The target is a DUF922 domain-containing protein from Fulvivirga.

Target sequence: MFNIILFVLITNLAPTEYDGMIFWQEGRTIDWADFKGAPNPSSPFDAEANSGVRYTYTFTTQGSAAQVNFEVHSFFNAEQSWIKSQKQTDLLLEHEQLHFDISELHARKLKKAFGEYHFSKSPKKEIEKIFNKINKERAEMQVKYDHESDHSKNKLAQAKWKAFVKAELSTLSRYE

Starting minibinder sequence: MDEDDFFGERYRILSVILRVRGETYDITDEYEDFDVDKLIEEYSEAGSDDPVEVDVDKEVRNY

A model of the two together, with the target as the first chain:
Amino acid sequence: MFNIILFVLITNLAPTEYDGMIFWQEGRTIDWADFKGAPNPSSPFDAEANSGVRYTYTFTTQGSAAQVNFEVHSFFNAEQSWIKSQKQTDLLLEHEQLHFDISELHARKLKKAFGEYHFSKSPKKEIEKIFNKINKERAEMQVKYDHESDHSKNKLAQAKWKAFVKAELSTLSRYE
Amino acid sequence: MDEDDFFGERYRILSVILRVRGETYDITDEYEDFDVDKLIEEYSEAGSDDPVEVDVDKEVRNY
Repeated sequence: MFNIILFVLITNLAPTEYDGMIFWQEGRTIDWADFKGAPNPSSPFDAEANSGVRYTYTFTTQGSAAQVNFEVHSFFNAEQSWIKSQKQTDLLLEHEQLHFDISELHARKLKKAFGEYHFSKSPKKEIEKIFNKINKERAEMQVKYDHESDHSKNKLAQAKWKAFVKAELSTLSRYE
Repeated sequence: MDEDDFFGERYRILSVILRVRGETYDITDEYEDFDVDKLIEEYSEAGSDDPVEVDVDKEVRNY
């Protein structure tokens, strides 16, 4: 009796579980089983990949110089990504994978920008300024990719985008 | 509210943990208005060897 009550209190204090994140990995591709979200029937699109970039930073003030350490990761959110029943094609999966690849590209750009920046008295403001600039570039590239590929329907444009993003990732391979 | 407003972009501060003088504070809900830079400046000007650690887990998404 007492142990059950204590267990319930511990469960109520447990952090919200954040499940279904997939980190980008060379040689690993997502597949349709990774799209665990409920389909949006009101959407004009057959699938939606939810991906992005996240960071953590640790700032230390020891000595006379600020030291800032970063971890930056792209992610694919399985719980927020969805595919309509009977719409699963290889071409569409390739399209959604490239959205994730674009997020990884910008995670690498962010790692590079953070690593090269000489932080001063306002590290929070400086970090946020860098992040907002890079993430704006990511958002713009994602929109441009969808527009030019016509959401996977323009195969030649999608192939050009795939080659472009692959080449860009290769130039930033040290920031993986 | 604010999460939904700007141009189809969404962002989320997932967690912010402040560690200072051996104490740990969850400031996730206060972080956007918390003047971390002022705290860091005060410790630096005092010549403190104590670290100020801020672990920010921030996510920005659009599709």

All structures and effects on binding described here are inferred by computation, and none has been measured.

## Design 1: P51L+V56I+K58R

In the starting binder, which is the first reference, Pro51 lies loosely against target residues Thr60 to Gln62. In the binder's third strand, Val56 rests on target Tyr57, and Lys58 pairs with the backbone of Tyr55. Predicted binding is essentially unchanged by the three substitutions, and none is kept. Leu51 meets target Thr60, Ile56 adds backbone pairing with Tyr57, and Arg58 reaches Phe131, so extra contacts alone do not guarantee a gain.

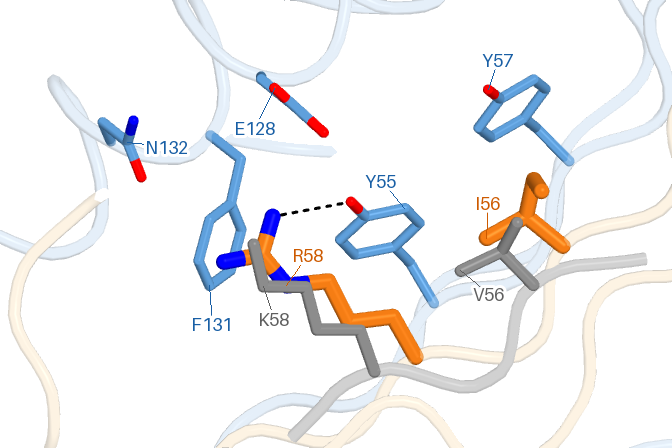
K58R+V56I near target Tyr55, Tyr57 and Phe131, with old side chains gray, new ones orange and target residues blue. In every panel, a dashed line is a polar contact in that particular model; the discussion ignores those that don't recur across predictions.

## Design 2: Y63S

The binder's terminal Tyr63 only brushes target His99 and Asp146. The calculation is indifferent to serine here, and the reference stands. Ser63 makes no lasting contact, suggesting that the ring contributes little.

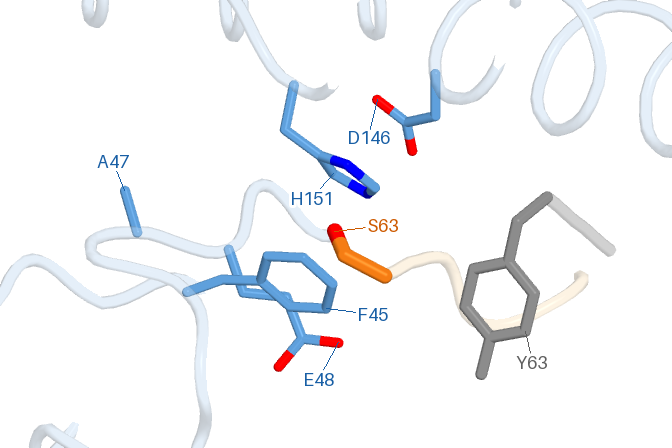
Y63S near target Glu48 and Asp146, with the old binder superposed on the new pose.

## Design 3: E59A+V60T

In the third strand, Glu59 lies against target Phe75, while Val60 contacts Phe131, Asn135 and Arg138. The modelled interaction stays about as strong, and the reference is retained. Ala59 touches target Arg54 and Phe75, and Thr60 hydrogen-bonds to the backbone of Val53. The loss of binder Asn62's hydrogen bond to Arg138 may offset these gains.

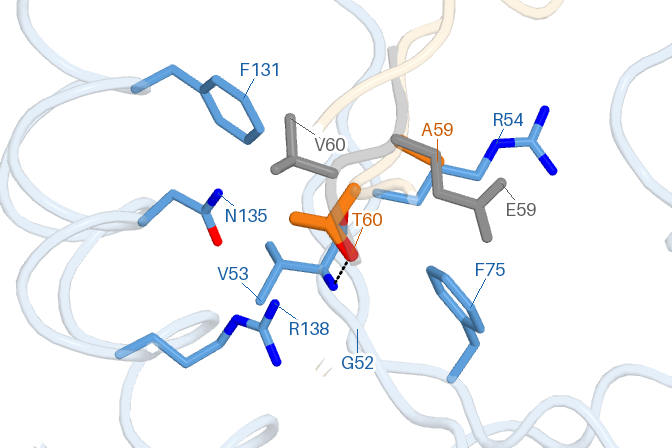
V60T+E59A among target Val53, Arg54, Phe75, Phe131 and Arg138.

## Design 4: V52Y+D57S+V60H

Along the same strand, Val52 grazes target Phe59 to Thr61, Asp57 forms a salt bridge with Arg54, and Val60 sits against Phe131 and Asn135. The calculation disfavors the combination, which is dropped. The binder cannot be placed reliably, so its new contacts are unknown. A bulkier, more polar histidine may fit poorly beside Phe131, but its effect is not isolated.

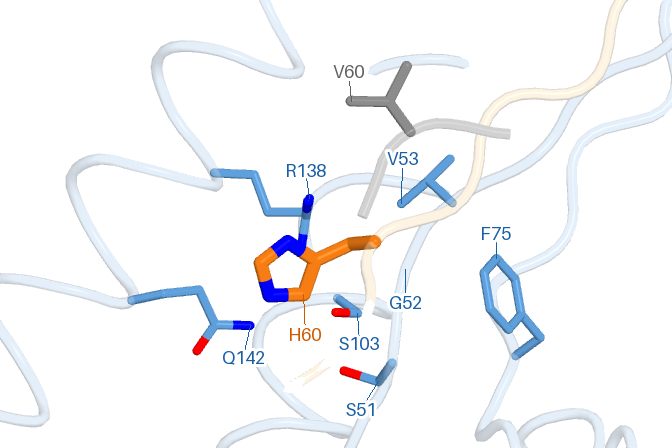
V60H superposed on the earlier pose, near target Val53, Phe75 and Arg138.

## Design 5: Y31K+Y43F

Tyr31, in the binder's first helix, hydrogen-bonds to target Tyr57 and lies along Lys124; Tyr43, in the second helix, scarcely reaches target Thr61. Predicted binding is greatly reduced, and the reference stays. No dependable pose emerges. Y31K is the likelier cause, since it removes an aromatic contact and brings a positive charge toward Lys124, although Y43F may contribute.

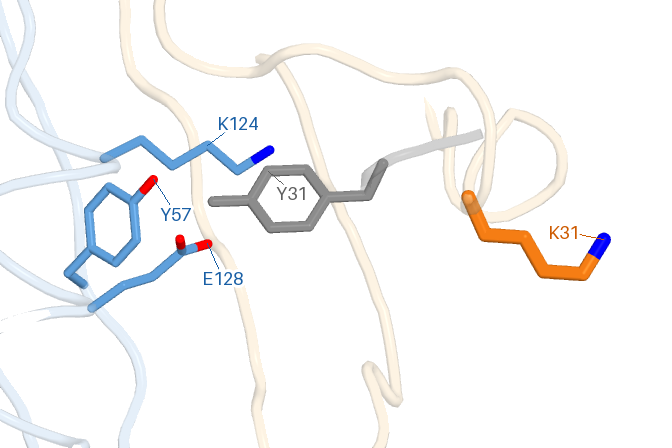
Y31K with target Tyr57, Lys124 and Glu128.

## Design 6: D55N+R61E

Both third-strand residues make only marginal contact, Asp55 with target Tyr57 and Arg61 with target Arg138. The modelled interaction gets much stronger, and this design becomes the reference. Asn55 hydrogen-bonds to target Thr58, while Glu61 lies against Asn50 and Phe75 and hydrogen-bonds to Asn77. The binder also settles differently, so that its first strand engages a target helix: Glu9 and Tyr11 bond to Asn135, and Tyr11 meets Phe131. Removing a positive charge near Arg138 plausibly helps, though the two substitutions share the credit.

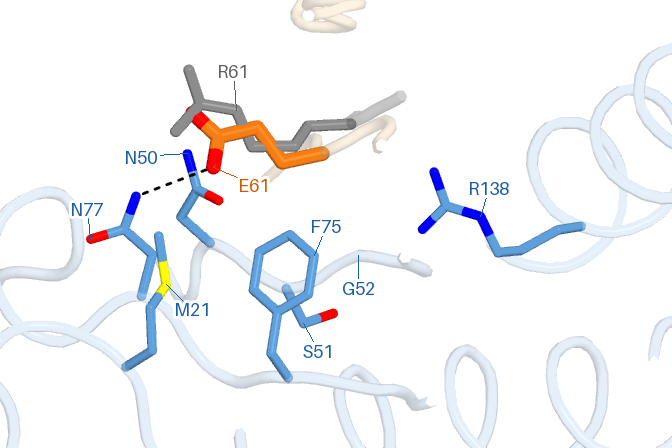
R61E among target Asn50, Phe75, Asn77 and Arg138.

## Design 7: V52A+V54T+E61N

Binder Val52 and Val54 pair with the backbone of target Thr61 and Phe59, and Glu61 contacts Asn50, Phe75 and Asn77. These substitutions are strongly disfavored by the calculation and are discarded. Without a trustworthy pose, the explanation is tentative: replacing both valines reduces the strand's nonpolar surface, and asparagine lacks the reach and charge of glutamate.

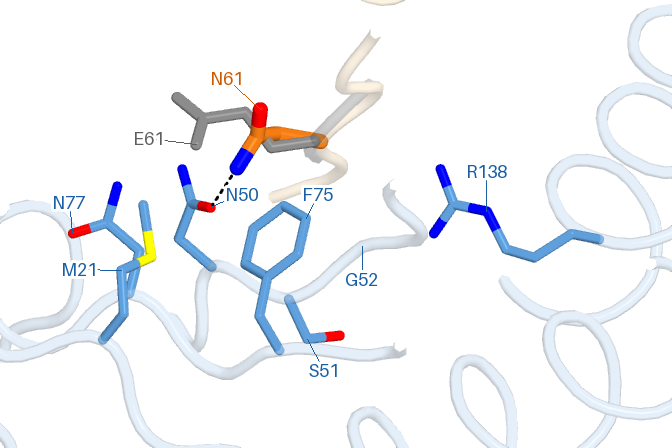
E61N with target Asn50, Phe75 and Asn77.

## Design 8: E3D+S15K+E61R

Binder Glu3, in a loop, and Ser15, in the first strand, have no persistent target partner, whereas Glu61 bonds to target Asn77. Predicted binding is sharply reduced, leaving the reference in place. The restored Arg61 touches only Asn50, and Asp3 and Lys15 remain unengaged. Binder Glu9 loses a salt bridge with Arg138, and Tyr11 its bond to Asn135. This supports a role for Glu61, although the added charge of Lys15 may also matter.

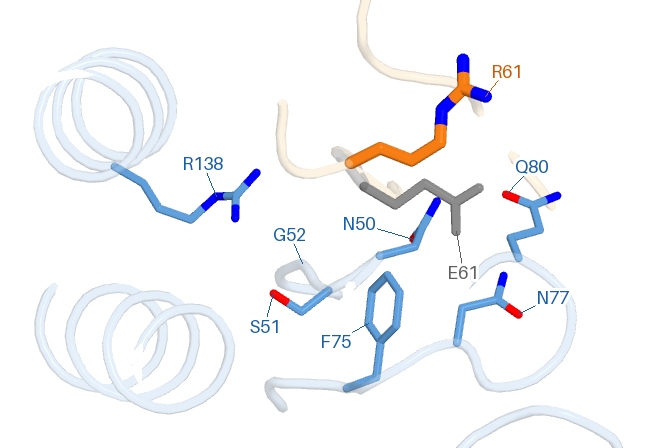
E61R near target Asn50, Asn77 and Arg138.

## Design 9: V36R

Val36, in the binder's second helix, makes glancing contact with target Lys124. With arginine the modelled interaction gets much weaker, so valine stays. Arg36 reaches target Phe59 and hydrogen-bonds to Thr61 and the backbone of Lys121, but binder Phe34 and Asp37 lose their hydrogen bonds with Lys124. The long, positive side chain probably disturbs a network worth more than its own new contacts.

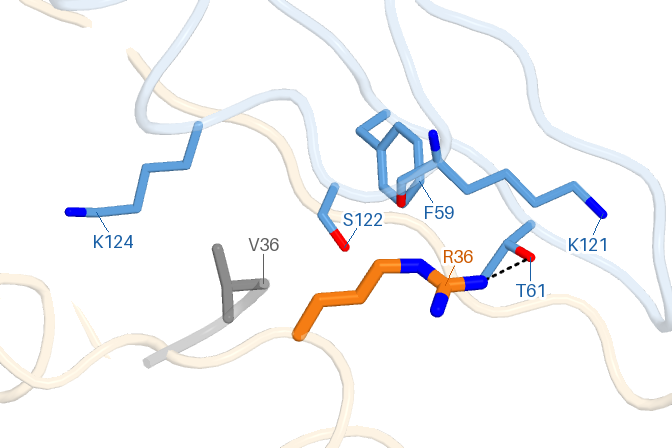
V36R among target Phe59, Thr61, Lys121 and Lys124.

## Design 10: R21P

Arg21 occupies a binder loop with no regular target contact. Predicted binding is about the same with proline, which is not adopted. Pro21 is equally detached, and the loop appears to tolerate its rigidity. Binder Tyr63 loses contact with target Glu48 at no evident cost.

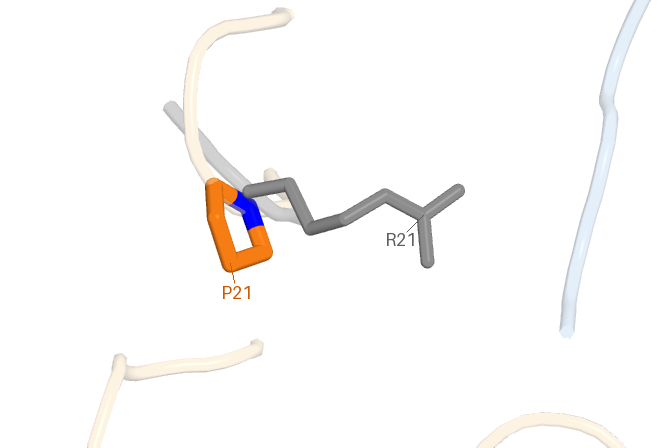
R21P, with no target residue near enough to be drawn.

## Design 11: I17L+V56T

Ile17, in the binder's first strand, has no stable target contact in the reference, while Val56 pairs with the backbone of target Tyr57 and rests against that residue. The calculation strongly disfavors the pair, and both are dropped. Leu17 remains unengaged and Thr56 keeps the valine's interactions, so the contacts do not explain the result. One possibility is the cost of burying a hydroxyl beside Tyr57, where nonpolar isoleucine is tolerated in design 1. Leu17 could also alter the binder's internal packing.

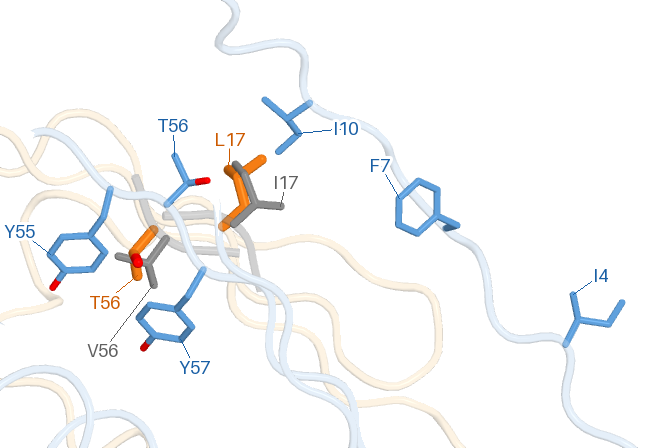
V56T+I17L with target Phe7, Tyr55, Thr56 and Tyr57.

## Design 12: Y31R+E59D+E61A

Binder Tyr31 links target Tyr57 and Lys124, Glu59 lies across Arg54 and Phe75, and Glu61 bonds to Asn77. Predicted binding is greatly reduced, and the reference is kept. The binder's placement is too uncertain to assign contacts. As in design 5, a positive residue replaces Tyr31, and the shorter side chains at 59 and 61 may also fall short of their partners.

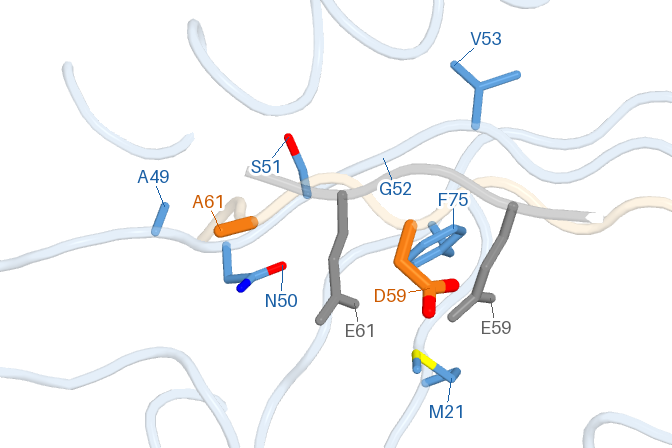
E61A+E59D superposed on the earlier pose, near target Asn50, Val53 and Phe75.

## Design 13: D49N+D57W+E59Y

The backbone of binder loop residue Asp49 bonds to target Gln62. Asp57 forms a salt bridge with target Arg54 and a hydrogen bond with Thr56, and Glu59 touches Arg54 and Phe75. The modelled interaction gets weaker, and the design is set aside. Both new rings lie against Arg54, and Tyr59 reaches target Met21, but Asn49 only skims Gln62. The binder moves, and its Tyr11 loses the bond to Asn135. Added bulk, or the removal of both acids beside Arg54, may be responsible.

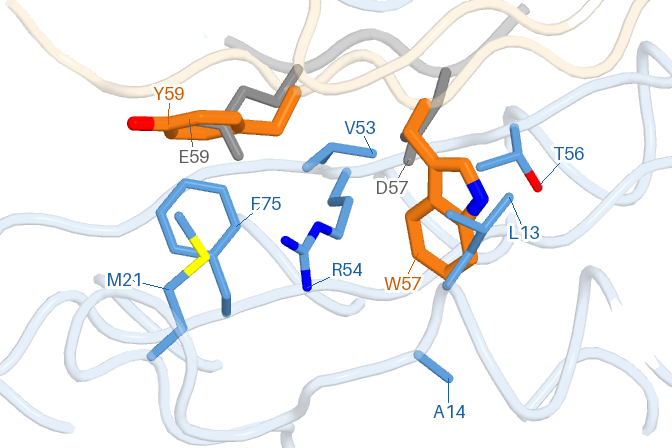
D57W+E59Y around target Met21, Arg54, Thr56 and Phe75.

## Design 14: D57A

Here binder Asp57, the partner of target Arg54 and Thr56, is replaced alone. Predicted binding is improved, and Ala57 enters the reference. Alanine makes only faint contact with target Tyr55 and Thr56, but binder Glu59 takes over the salt bridge with Arg54. One acid therefore seems sufficient, and omitting the other may save the cost of stripping water from it. The losses with serine and tryptophan at this position come alongside other substitutions, so they do not show that aspartate is needed.

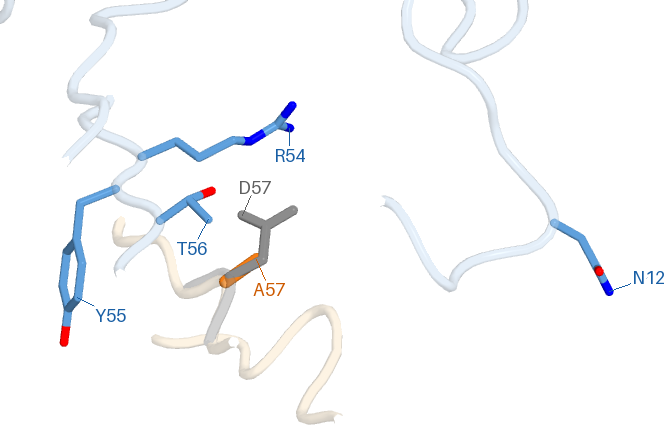
D57A beside target Arg54, Tyr55 and Thr56.

## Design 15: D29E+V36L+N62D

Asp29, in the binder's first helix, has no consistent target partner, and Val36 leans on target Lys124. Asn62 pairs with the backbone of target Ser51 and hydrogen-bonds to Arg138. The combination is favored by the calculation and becomes the reference. Glu29 stays unengaged, Leu36 preserves the Lys124 contact, and Asp62 keeps the backbone pairing while forming a salt bridge with Arg138. That charge pairing is the most apparent explanation, though no design tests it alone.

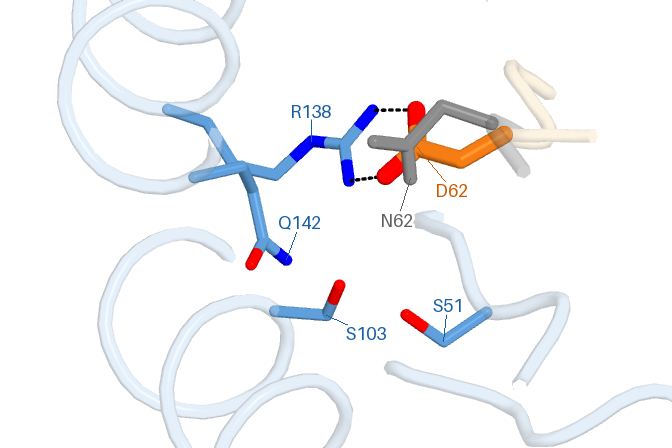
N62D with target Ser51, Arg138 and Gln142.

## Design 16: D4I

Asp4, in the binder's N-terminal loop, makes no sustained contact with the target. Isoleucine reduces predicted binding and is not kept. Ile4 finds no partner either, yet binder Tyr31 switches its hydrogen bond from target Tyr57 to Glu128, and binder Glu32 and Ile40 lose contacts with Lys124 and Pro123. The effect appears indirect, and its cause is unclear.

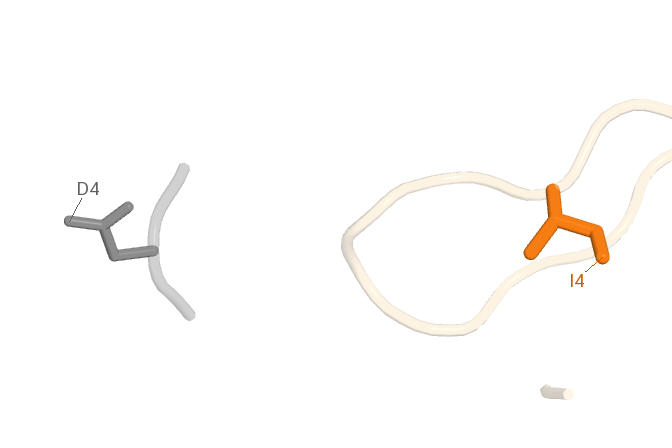
D4I, with the old binder superposed on the new pose and no target residue near enough to be drawn.

## Design 17: S15E

Ser15, in the binder's first strand, has no lasting target contact. The modelled interaction gets weaker with glutamate, and serine is retained. Glu15 gains no partner, while the backbone of binder Glu32 loses its bond to target Lys124. Local contacts offer no explanation.

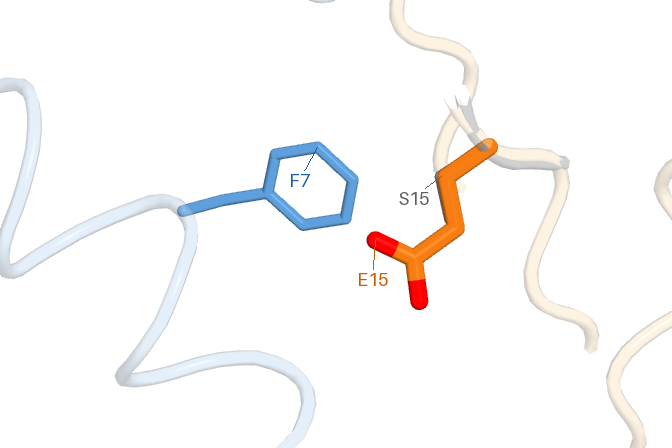
S15E near target Phe7.

## What the predictions favor

The best design overall is design 15, which carries D29E+V36L+D55N+D57A+R61E+N62D and has greatly improved predicted binding relative to the start.

Final sequence: MDEDDFFGERYRILSVILRVRGETYDITEEYEDFDLDKLIEEYSEAGSDDPVEVNVAKEVEDY

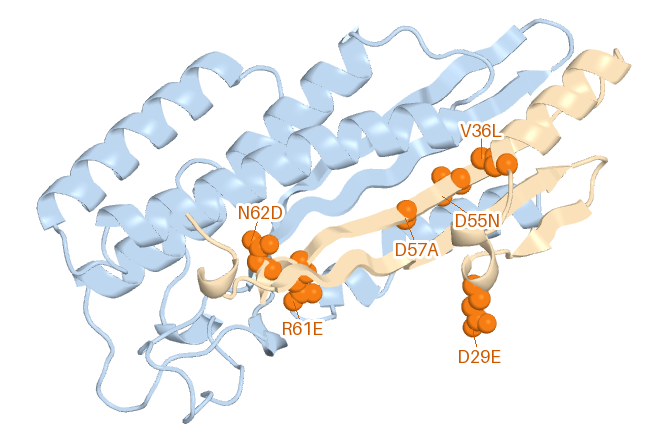
The whole final complex, with the target pale blue, the binder pale orange and side chains that differ from the start as orange spheres.

The predictions favor a binder whose third strand, from residue 52 to 62, pairs antiparallel with the target backbone from Thr61 to Ser51. Valines at binder positions 52, 54, 56 and 60 suit this strand, the last three lying against the target's aromatic Phe59, Tyr57 and Phe131. Threonine is tolerated at 60, but designs containing it at 54 or 56 fare much worse. The preferred polar residues are Asn55 for target Thr58, Glu59 for Arg54, Glu61 for Asn77 and Asp62 for Arg138, although the evidence comes largely from combined substitutions. Alanine is favored over aspartate at 57, and every design that gives up Glu61 is strongly disfavored.

Beyond the strand, binder Glu9 and Tyr11 provide an acid and an aromatic ring for the target helix bearing Phe131, Asn135 and Arg138. Target Lys124 is enclosed by binder Tyr31, Asp37 and a modest nonpolar side chain at 36. The predictions argue against positive charge at 36, and probably at 31 and 61, and against large rings at both 57 and 59. They also call for caution at positions 4 and 15, where substitutions reduce predicted binding without any direct contact with the target.